The target was a transcription elongation factor GreA/GreB C-terminal domain-containing protein from Maribacter.

Target sequence: MKYGSLVLEESEFLAIKKHLENNLSIEDYAHKNVLEILAQNMAMAMVLNTADIPFDIVTINSTIKVTGASGVHQTFKIVPPEQNDVKQHKISVISSLGASIIGRAVGDRISFGLPGEIMSLVIEKVNQPNTANKTTTKVQSTTKEKIH

Starting minibinder sequence: MSEEEEDEVLDVFVVEVEKGGRTYYYEIALFESGSILPINEHSTEEEARKLGVDEDELPEEQRRELRRQLRRRRRGVVFRILPAQ

All structures and binding effects described here were model predictions, and experiments might show otherwise.

The first candidate made the changes I39M + N40E in the binder's third strand. I39 had rested against target V86 and I91 and paired its backbone with target L97, while N40 had hydrogen-bonded to target H31 and S96. Binding was evaluated for the pair, which was predicted to hurt it, so the starting design remained the template, the best design so far. M39 reached target F76 but lost I91 and the backbone pairing, and E40 no longer bonded to S96. The longer side chains probably disturbed the strand's close fit.

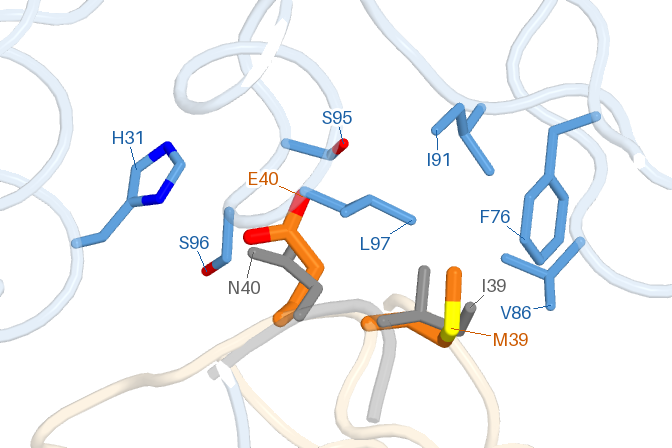
I39M + N40E near target H31, V86, I91, S96 and L97, with old side chains gray, new ones orange and target residues blue. The close-ups each come from a single predicted structure, whose polar contacts are dashed; some don't hold up in repeat predictions, and the text doesn't count them.

K19Y + F31G altered a first-strand lysine lying against target P115 and G116 and a second-strand phenylalanine lying against target Q74 and H89. The predicted effect on binding was neutral, and the template was kept. Y19 took over the lysine's contacts, whereas G31 only grazed Q74. A new backbone hydrogen bond from binder A29 to target Q74 may have helped offset the missing ring.

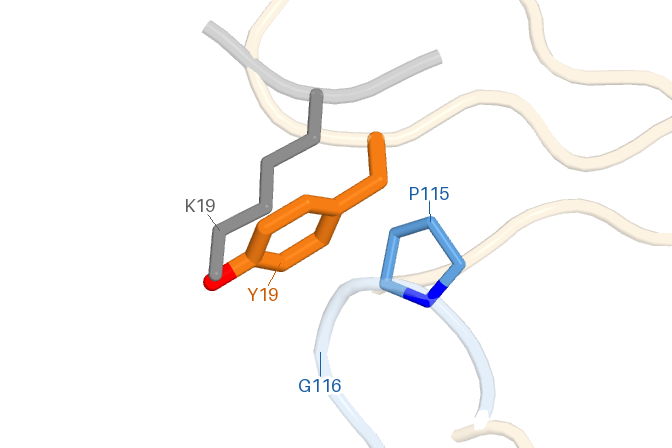
K19Y beside target P115 and G116.

Next came D7S + L37R + S43Y. The binder's loop residues D7 and S43 had hydrogen-bonded to target Q74 and D28, respectively, and L37, in the third strand, had sat against target Q74, F76 and L97. Introducing these changes sharply lowered the predicted affinity. The model could no longer place the binder reliably. A charge against the hydrophobic F76 and L97, or a bulky ring in place of serine, could each have been responsible.

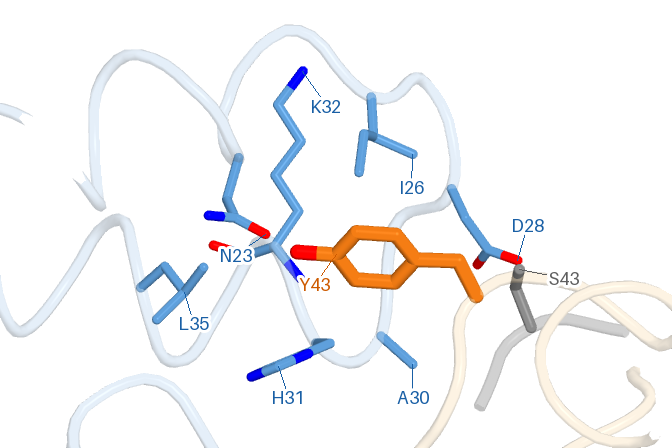
S43Y among target residues including D28, A30, H31 and K32.

V17Y + A29L + I39A spanned three binder strands. V17 had touched target P115, A29 had brushed target V86, and I39 had lain against target V86 and I91. When evaluated, the combination was predicted to hurt binding badly, and no dependable complex emerged. Alanine probably left the hydrophobic site of I39 underfilled, although the two enlarged side chains could also have interfered.

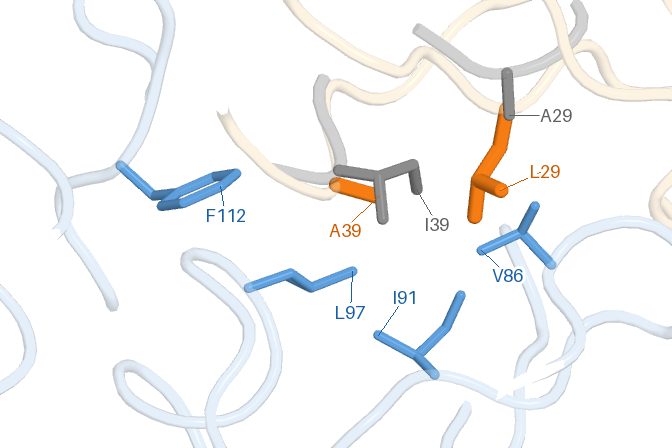
I39A + A29L with target V86, I91, L97 and F112.

In Y24A + Y26R + L37D, both second-strand tyrosines had contacted target P115, with Y26 also covering target L114, and L37 had occupied the patch at target F76 and L97. The computed effect was strongly unfavorable for binding, leaving the binder's position uncertain. The candidate removed two rings and presented charges to nonpolar surfaces, a plausible cost that could not be divided among the changes.

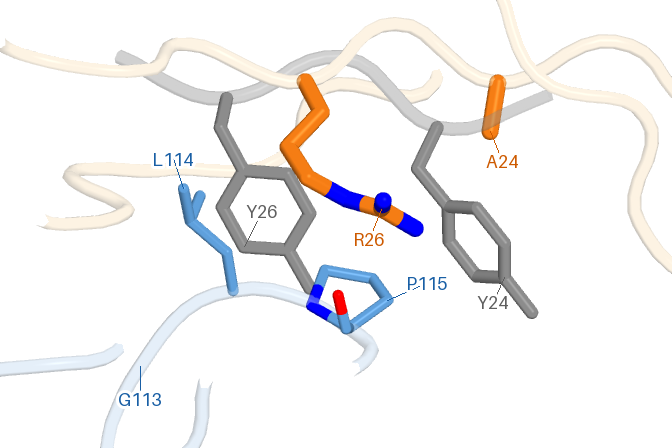
Y26R + Y24A, laid onto the template's pose, beside target G113, L114 and P115.

P38E + E41I returned to the third strand, where P38 had lain along target F112, G113 and L114, and E41 had touched target A30 and bonded through its backbone to target S96. Introducing the pair raised the predicted affinity, and this candidate became the template. I41 kept the backbone bond and took over the proline's contacts, while E38 lay against target F112 and M119. Binder Y24 moved from target P115 to A30 and L114. Isoleucine likely suited this nonpolar surface better than glutamate had, though neither change was tested alone.

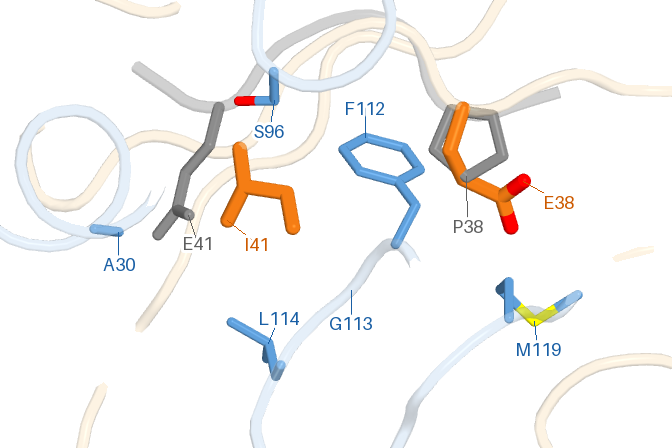
E41I + P38E near target A30, S96, F112, G113, L114 and M119.

E47N + R72Q + R74Y replaced three charged binder residues. E47, in the first helix, had sat near the like-charged target D28, R72 had made no lasting contact, and the loop residue R74 had formed a salt bridge with target E117. Evaluation predicted that the set hurt binding severely, and it was discarded. No reliable pose was found, and the earlier contacts did not single out a cause.

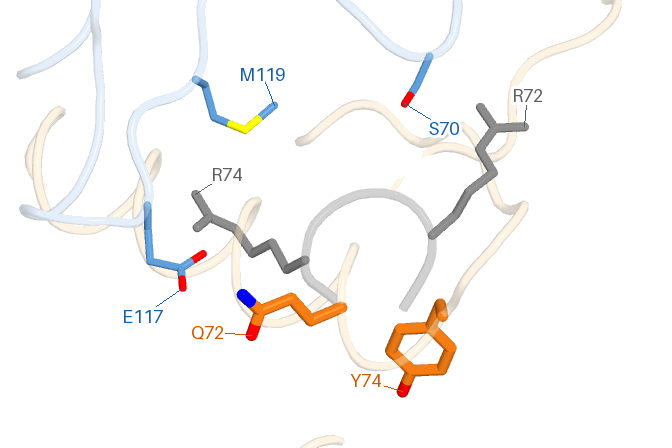
R74Y + R72Q, laid onto the template's pose, near target S70, E117 and M119.

L37I + E47K exchanged the leucine at target Q74, F76 and L97 for its isomer and reversed the binder's charge near target D28. The modelled effect was neutral for binding, so the template stood. I37 retained target F76 and reached M119, suggesting that another aliphatic residue could serve there. K47 only skimmed target E27 and formed no salt bridge, perhaps explaining why the reversal brought no evident benefit.

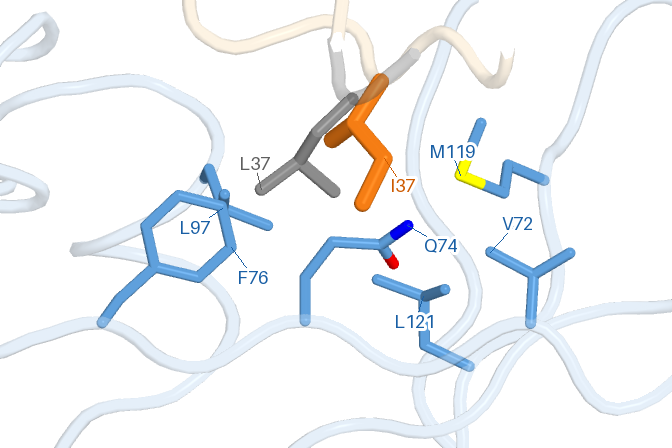
L37I with target Q74, F76, L97 and M119.

E6D + Y24H + A29D changed two binder residues with marginal contacts, E6 at target T75 and A29 at target V86, along with Y24, which now rested on target Y29, A30 and L114. Introducing them greatly reduced the predicted affinity, and the candidate was dropped. The model settled on no trustworthy arrangement. Histidine may have covered the tyrosine's site poorly, or aspartate may have been too large or polar near target V86.

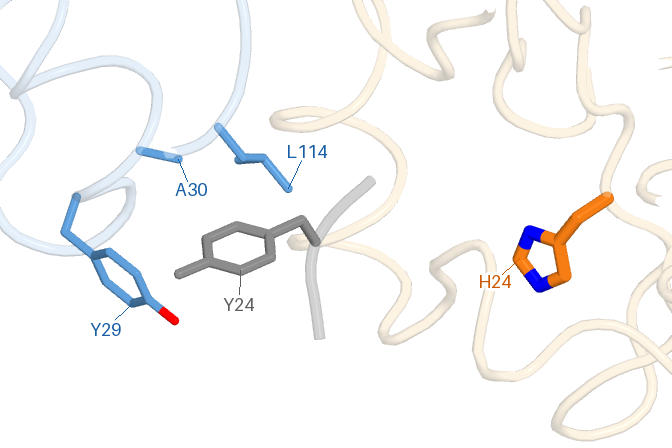
Y24H, laid onto the template's pose, beside target Y29, A30 and L114.

V9W + S35N enlarged a loop valine that had touched target K87 and H89, with a backbone bond to the latter, and a third-strand serine at the edge of target Q74. Binding was evaluated for this candidate and was predicted to suffer greatly. W9 spread across target F76, V86, H89 and I91, and N35 met target V72. However, binder I39 lost target V86, binder F31 lost target H89, and binder D7 lost its bond to target Q74. The tryptophan appeared to win its contacts by displacing its neighbors.

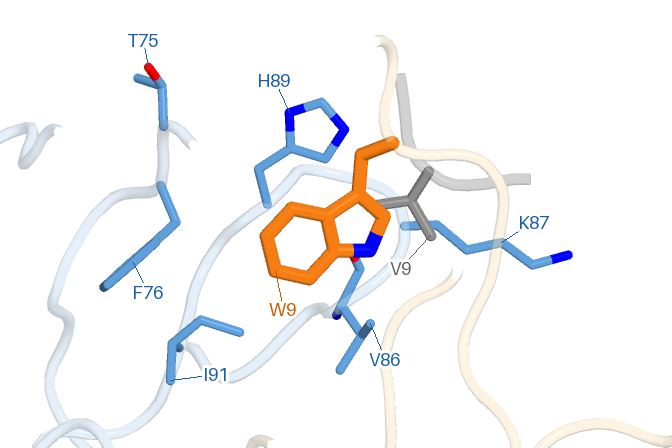
V9W among target F76, V86, K87, H89 and I91.

F31Y + S43T added a hydroxyl to the binder ring at target Q74 and H89, and a methyl to the serine that hydrogen-bonded to target D28 and the backbone of target E27 and Y29. The predicted effect was highly unfavorable for binding, and the template was retained. The complex could not be modelled with confidence. Branching may have crowded the serine's tight polar site, but the tyrosine could not be excluded as the cause.

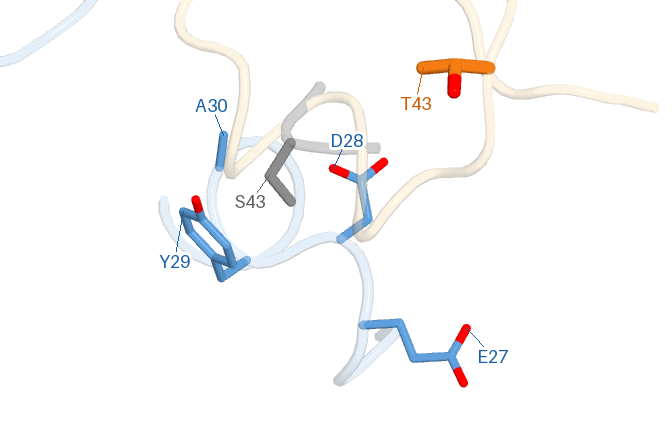
S43T, laid onto the template's pose, beside target E27, D28, Y29 and A30.

In E38P + H42F + D56E, binder E38 had touched target F112 and M119, H42 at the end of the third strand had hydrogen-bonded to target D28, and the loop residue D56 had no regular partner. Introducing the three increased the predicted affinity, making this the new template. P38 again lay along target F112, G113 and L114, F42 rested on target D28 and H31, and E56 stayed clear. Binder Y26 also gained target F112. Broader nonpolar contact probably outweighed the lost hydrogen bond. With proline restored, E41I was the only earlier change carried forward.

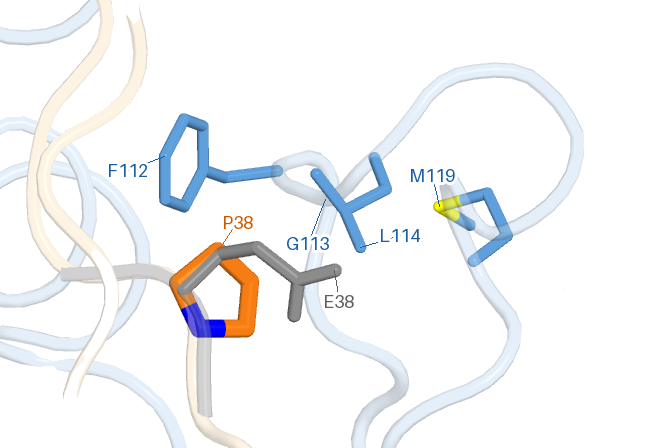
E38P beside target F112, G113, L114 and M119.

V9Y + P38W + T44Y placed aromatic rings at three binder positions. V9 had contacted target K87 and H89, P38 the target's F112 to L114 segment, and the loop residue T44 had hydrogen-bonded to target D28. On evaluation, the changes were predicted to hurt binding considerably and were not kept. Y9 added target V86 but lost its backbone bond to H89, and Y44 kept only the backbone bond to D28 while leaning on target D28 and Y29. W38 touched just target M119, and binder Y26 lost target F112, suggesting that the rings disrupted a snug fit.

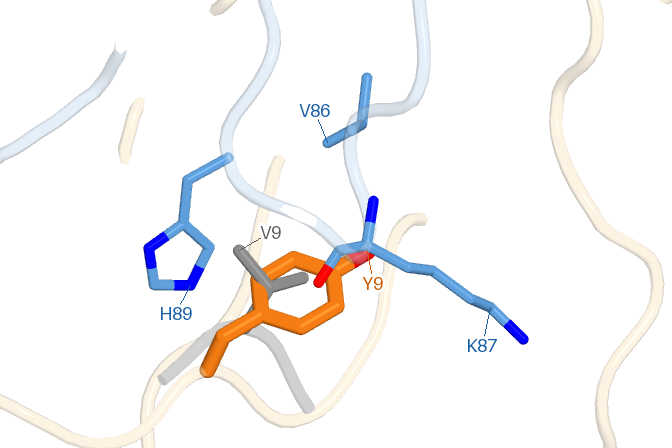
V9Y beside target V86, K87 and H89.

Y26V + L70I altered the binder tyrosine that spanned target F112 through P115 and bonded to the backbone of G113, together with a second-helix leucine that only brushed target L114. The computed effect on binding was very unfavorable, so the template remained. V26 touched only L114, I70 made no persistent contact, and binder P38 lost target G113 and L114. Because the leucine had made so little contact, the likelier cause was that valine could not cover this target loop.

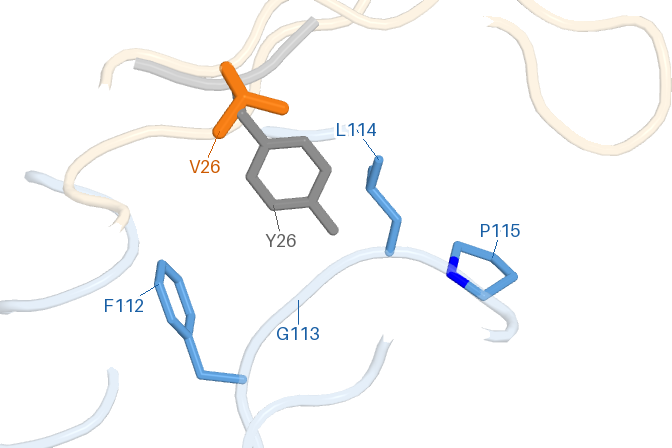
Y26V with target F112, G113, L114 and P115.

I41T + F42H made two adjacent third-strand residues more polar. I41 had lain against target A30 and F112, with backbone bonds to target H31 and S96, and F42 against target D28 and H31. Introducing the pair lowered the predicted affinity steeply, and it was set aside. T41 still bonded to H31 and S96 but lost its nonpolar contacts, while H42 scarcely reached D28. As histidine had been tolerated in earlier templates, the result suggested that hydrogen bonds could not replace hydrophobic packing at position 41.

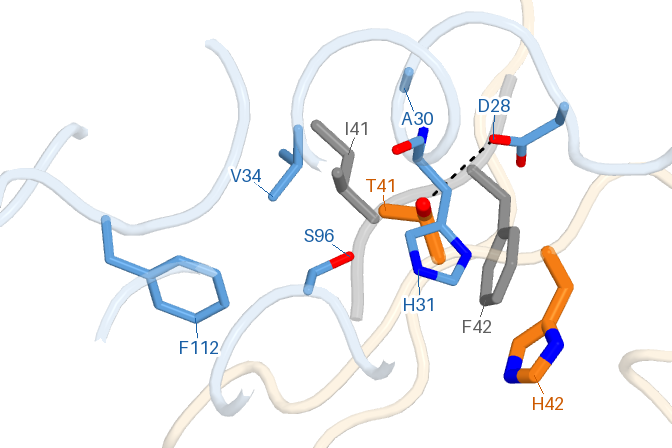
I41T + F42H near target D28, A30, H31, S96 and F112.

D7S + F31L shortened the binder aspartate bonded to target Q74 and replaced the ring at target Q74 and H89. Binding was evaluated for both together, which was predicted to hurt it greatly, leaving the template in place. S7 bonded to Q74 through its backbone, L31 lost H89, and binder Y26 lost target F112. Since even glycine had been tolerated at position 31 in an earlier background, the aspartate may have mattered more, though the contacts did not account for so large a drop.

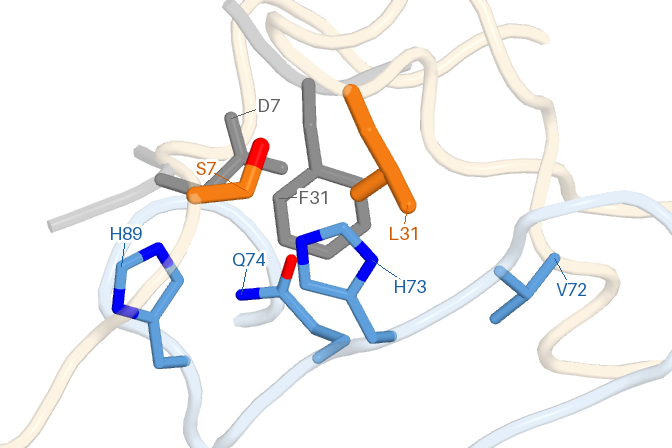
D7S + F31L with target V72, H73, Q74 and H89.

G20D + R74L + R75K changed three binder loop residues, none of which consistently touched the target in this template, R74 included. The predicted effect was favorable for binding, and the candidate became the template. L74 settled against target P115, which binder V17 and V77 no longer touched, while D20 and K75 remained out of contact. Leucine against the nonpolar proline ring was the most apparent explanation, but it was not isolated.

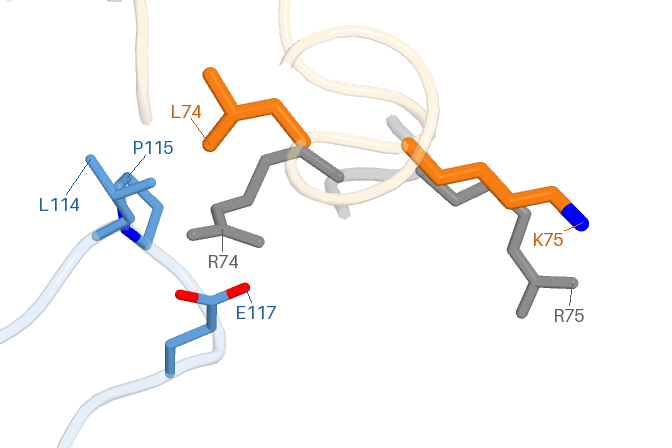
R74L + R75K near target L114, P115 and E117.

F31Y + S43L revisited the binder phenylalanine at target Q74 and H89 and the serine that hydrogen-bonded to target D28 and touched target Y29. Introducing these changes lowered the predicted affinity, and they were not carried forward. Y31 lost H89. L43 lay against target Y29 and A30 and kept the backbone bond to D28, but had no hydroxyl for the side-chain bond. This fitted a preference for a small polar residue, although every replacement of S43 had come with other changes.

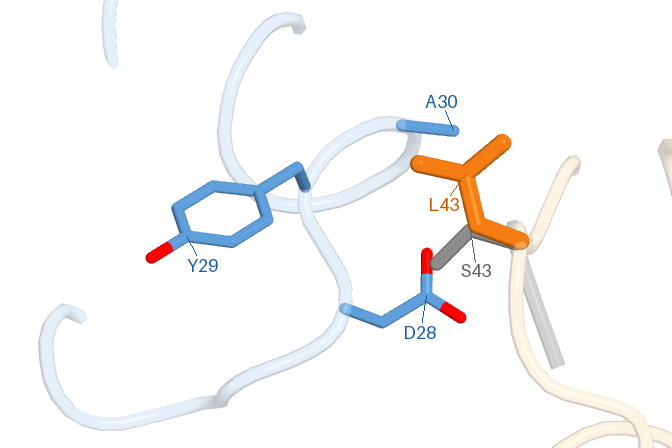
S43L beside target D28, Y29 and A30.

E27Q + L51A neutralized a second-strand glutamate at the fringe of target V86 and trimmed a first-helix leucine at the fringe of target N84. Binding was evaluated for the pair, which was predicted to help it, and the candidate replaced the template. Q27 still only grazed V86, A51 made no sustained contact, and the backbone bond to target H89 passed from binder V9 to D7. These contacts did not explain the gain.

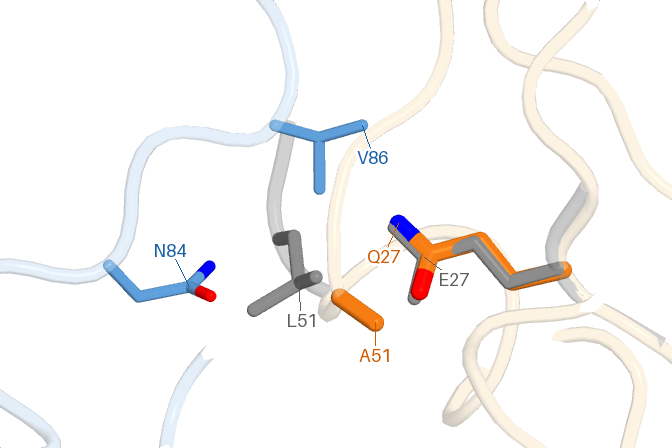
E27Q + L51A near target N84 and V86.

That candidate was the best overall, with a confidently modelled interface and far better predicted binding than the starting design. It carried G20D + E27Q + E41I + H42F + L51A + D56E + R74L + R75K.

Final minibinder sequence: MSEEEEDEVLDVFVVEVEKDGRTYYYQIALFESGSILPINIFSTEEEARKAGVDEEELPEEQRRELRRQLRRRLKGVVFRILPAQ

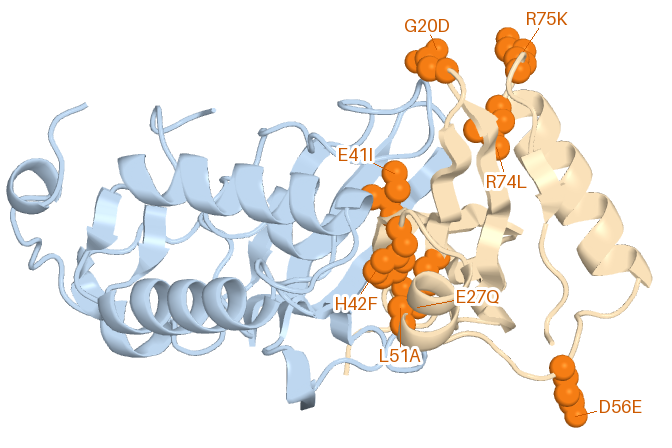
The whole final complex, with the target pale blue, the binder pale orange and side chains that differ from the start as orange spheres.

Taken together, the predictions favored an interface carried by the binder's third strand, its backbone bonded to target H31, S96 and L97. Along it they favored leucine or isoleucine at position 37 against target F76, proline at 38 against target F112 to L114, and isoleucine both at 39, against target V86 and I91, and at 41, against target A30 and F112. Asparagine at 40 and serine at 43 supplied hydrogen bonds to target S96 and D28, with phenylalanine at 42 resting on target H31. Around the strand, the preferred designs had tyrosine at 26 and leucine at 74 over target L114 and P115, tyrosine at 24 against target A30, and aspartate at 7 bonded to target Q74.

The predictions argued against a charge at binder position 37, shrinking the side chains at 24, 26, 39 or 41, and enlarging those at 9, 29 or 43. Because changes were always made in groups, these preferences remained inferences, but they pointed to close-fitting hydrophobic residues that left the neighboring hydrogen bonds intact.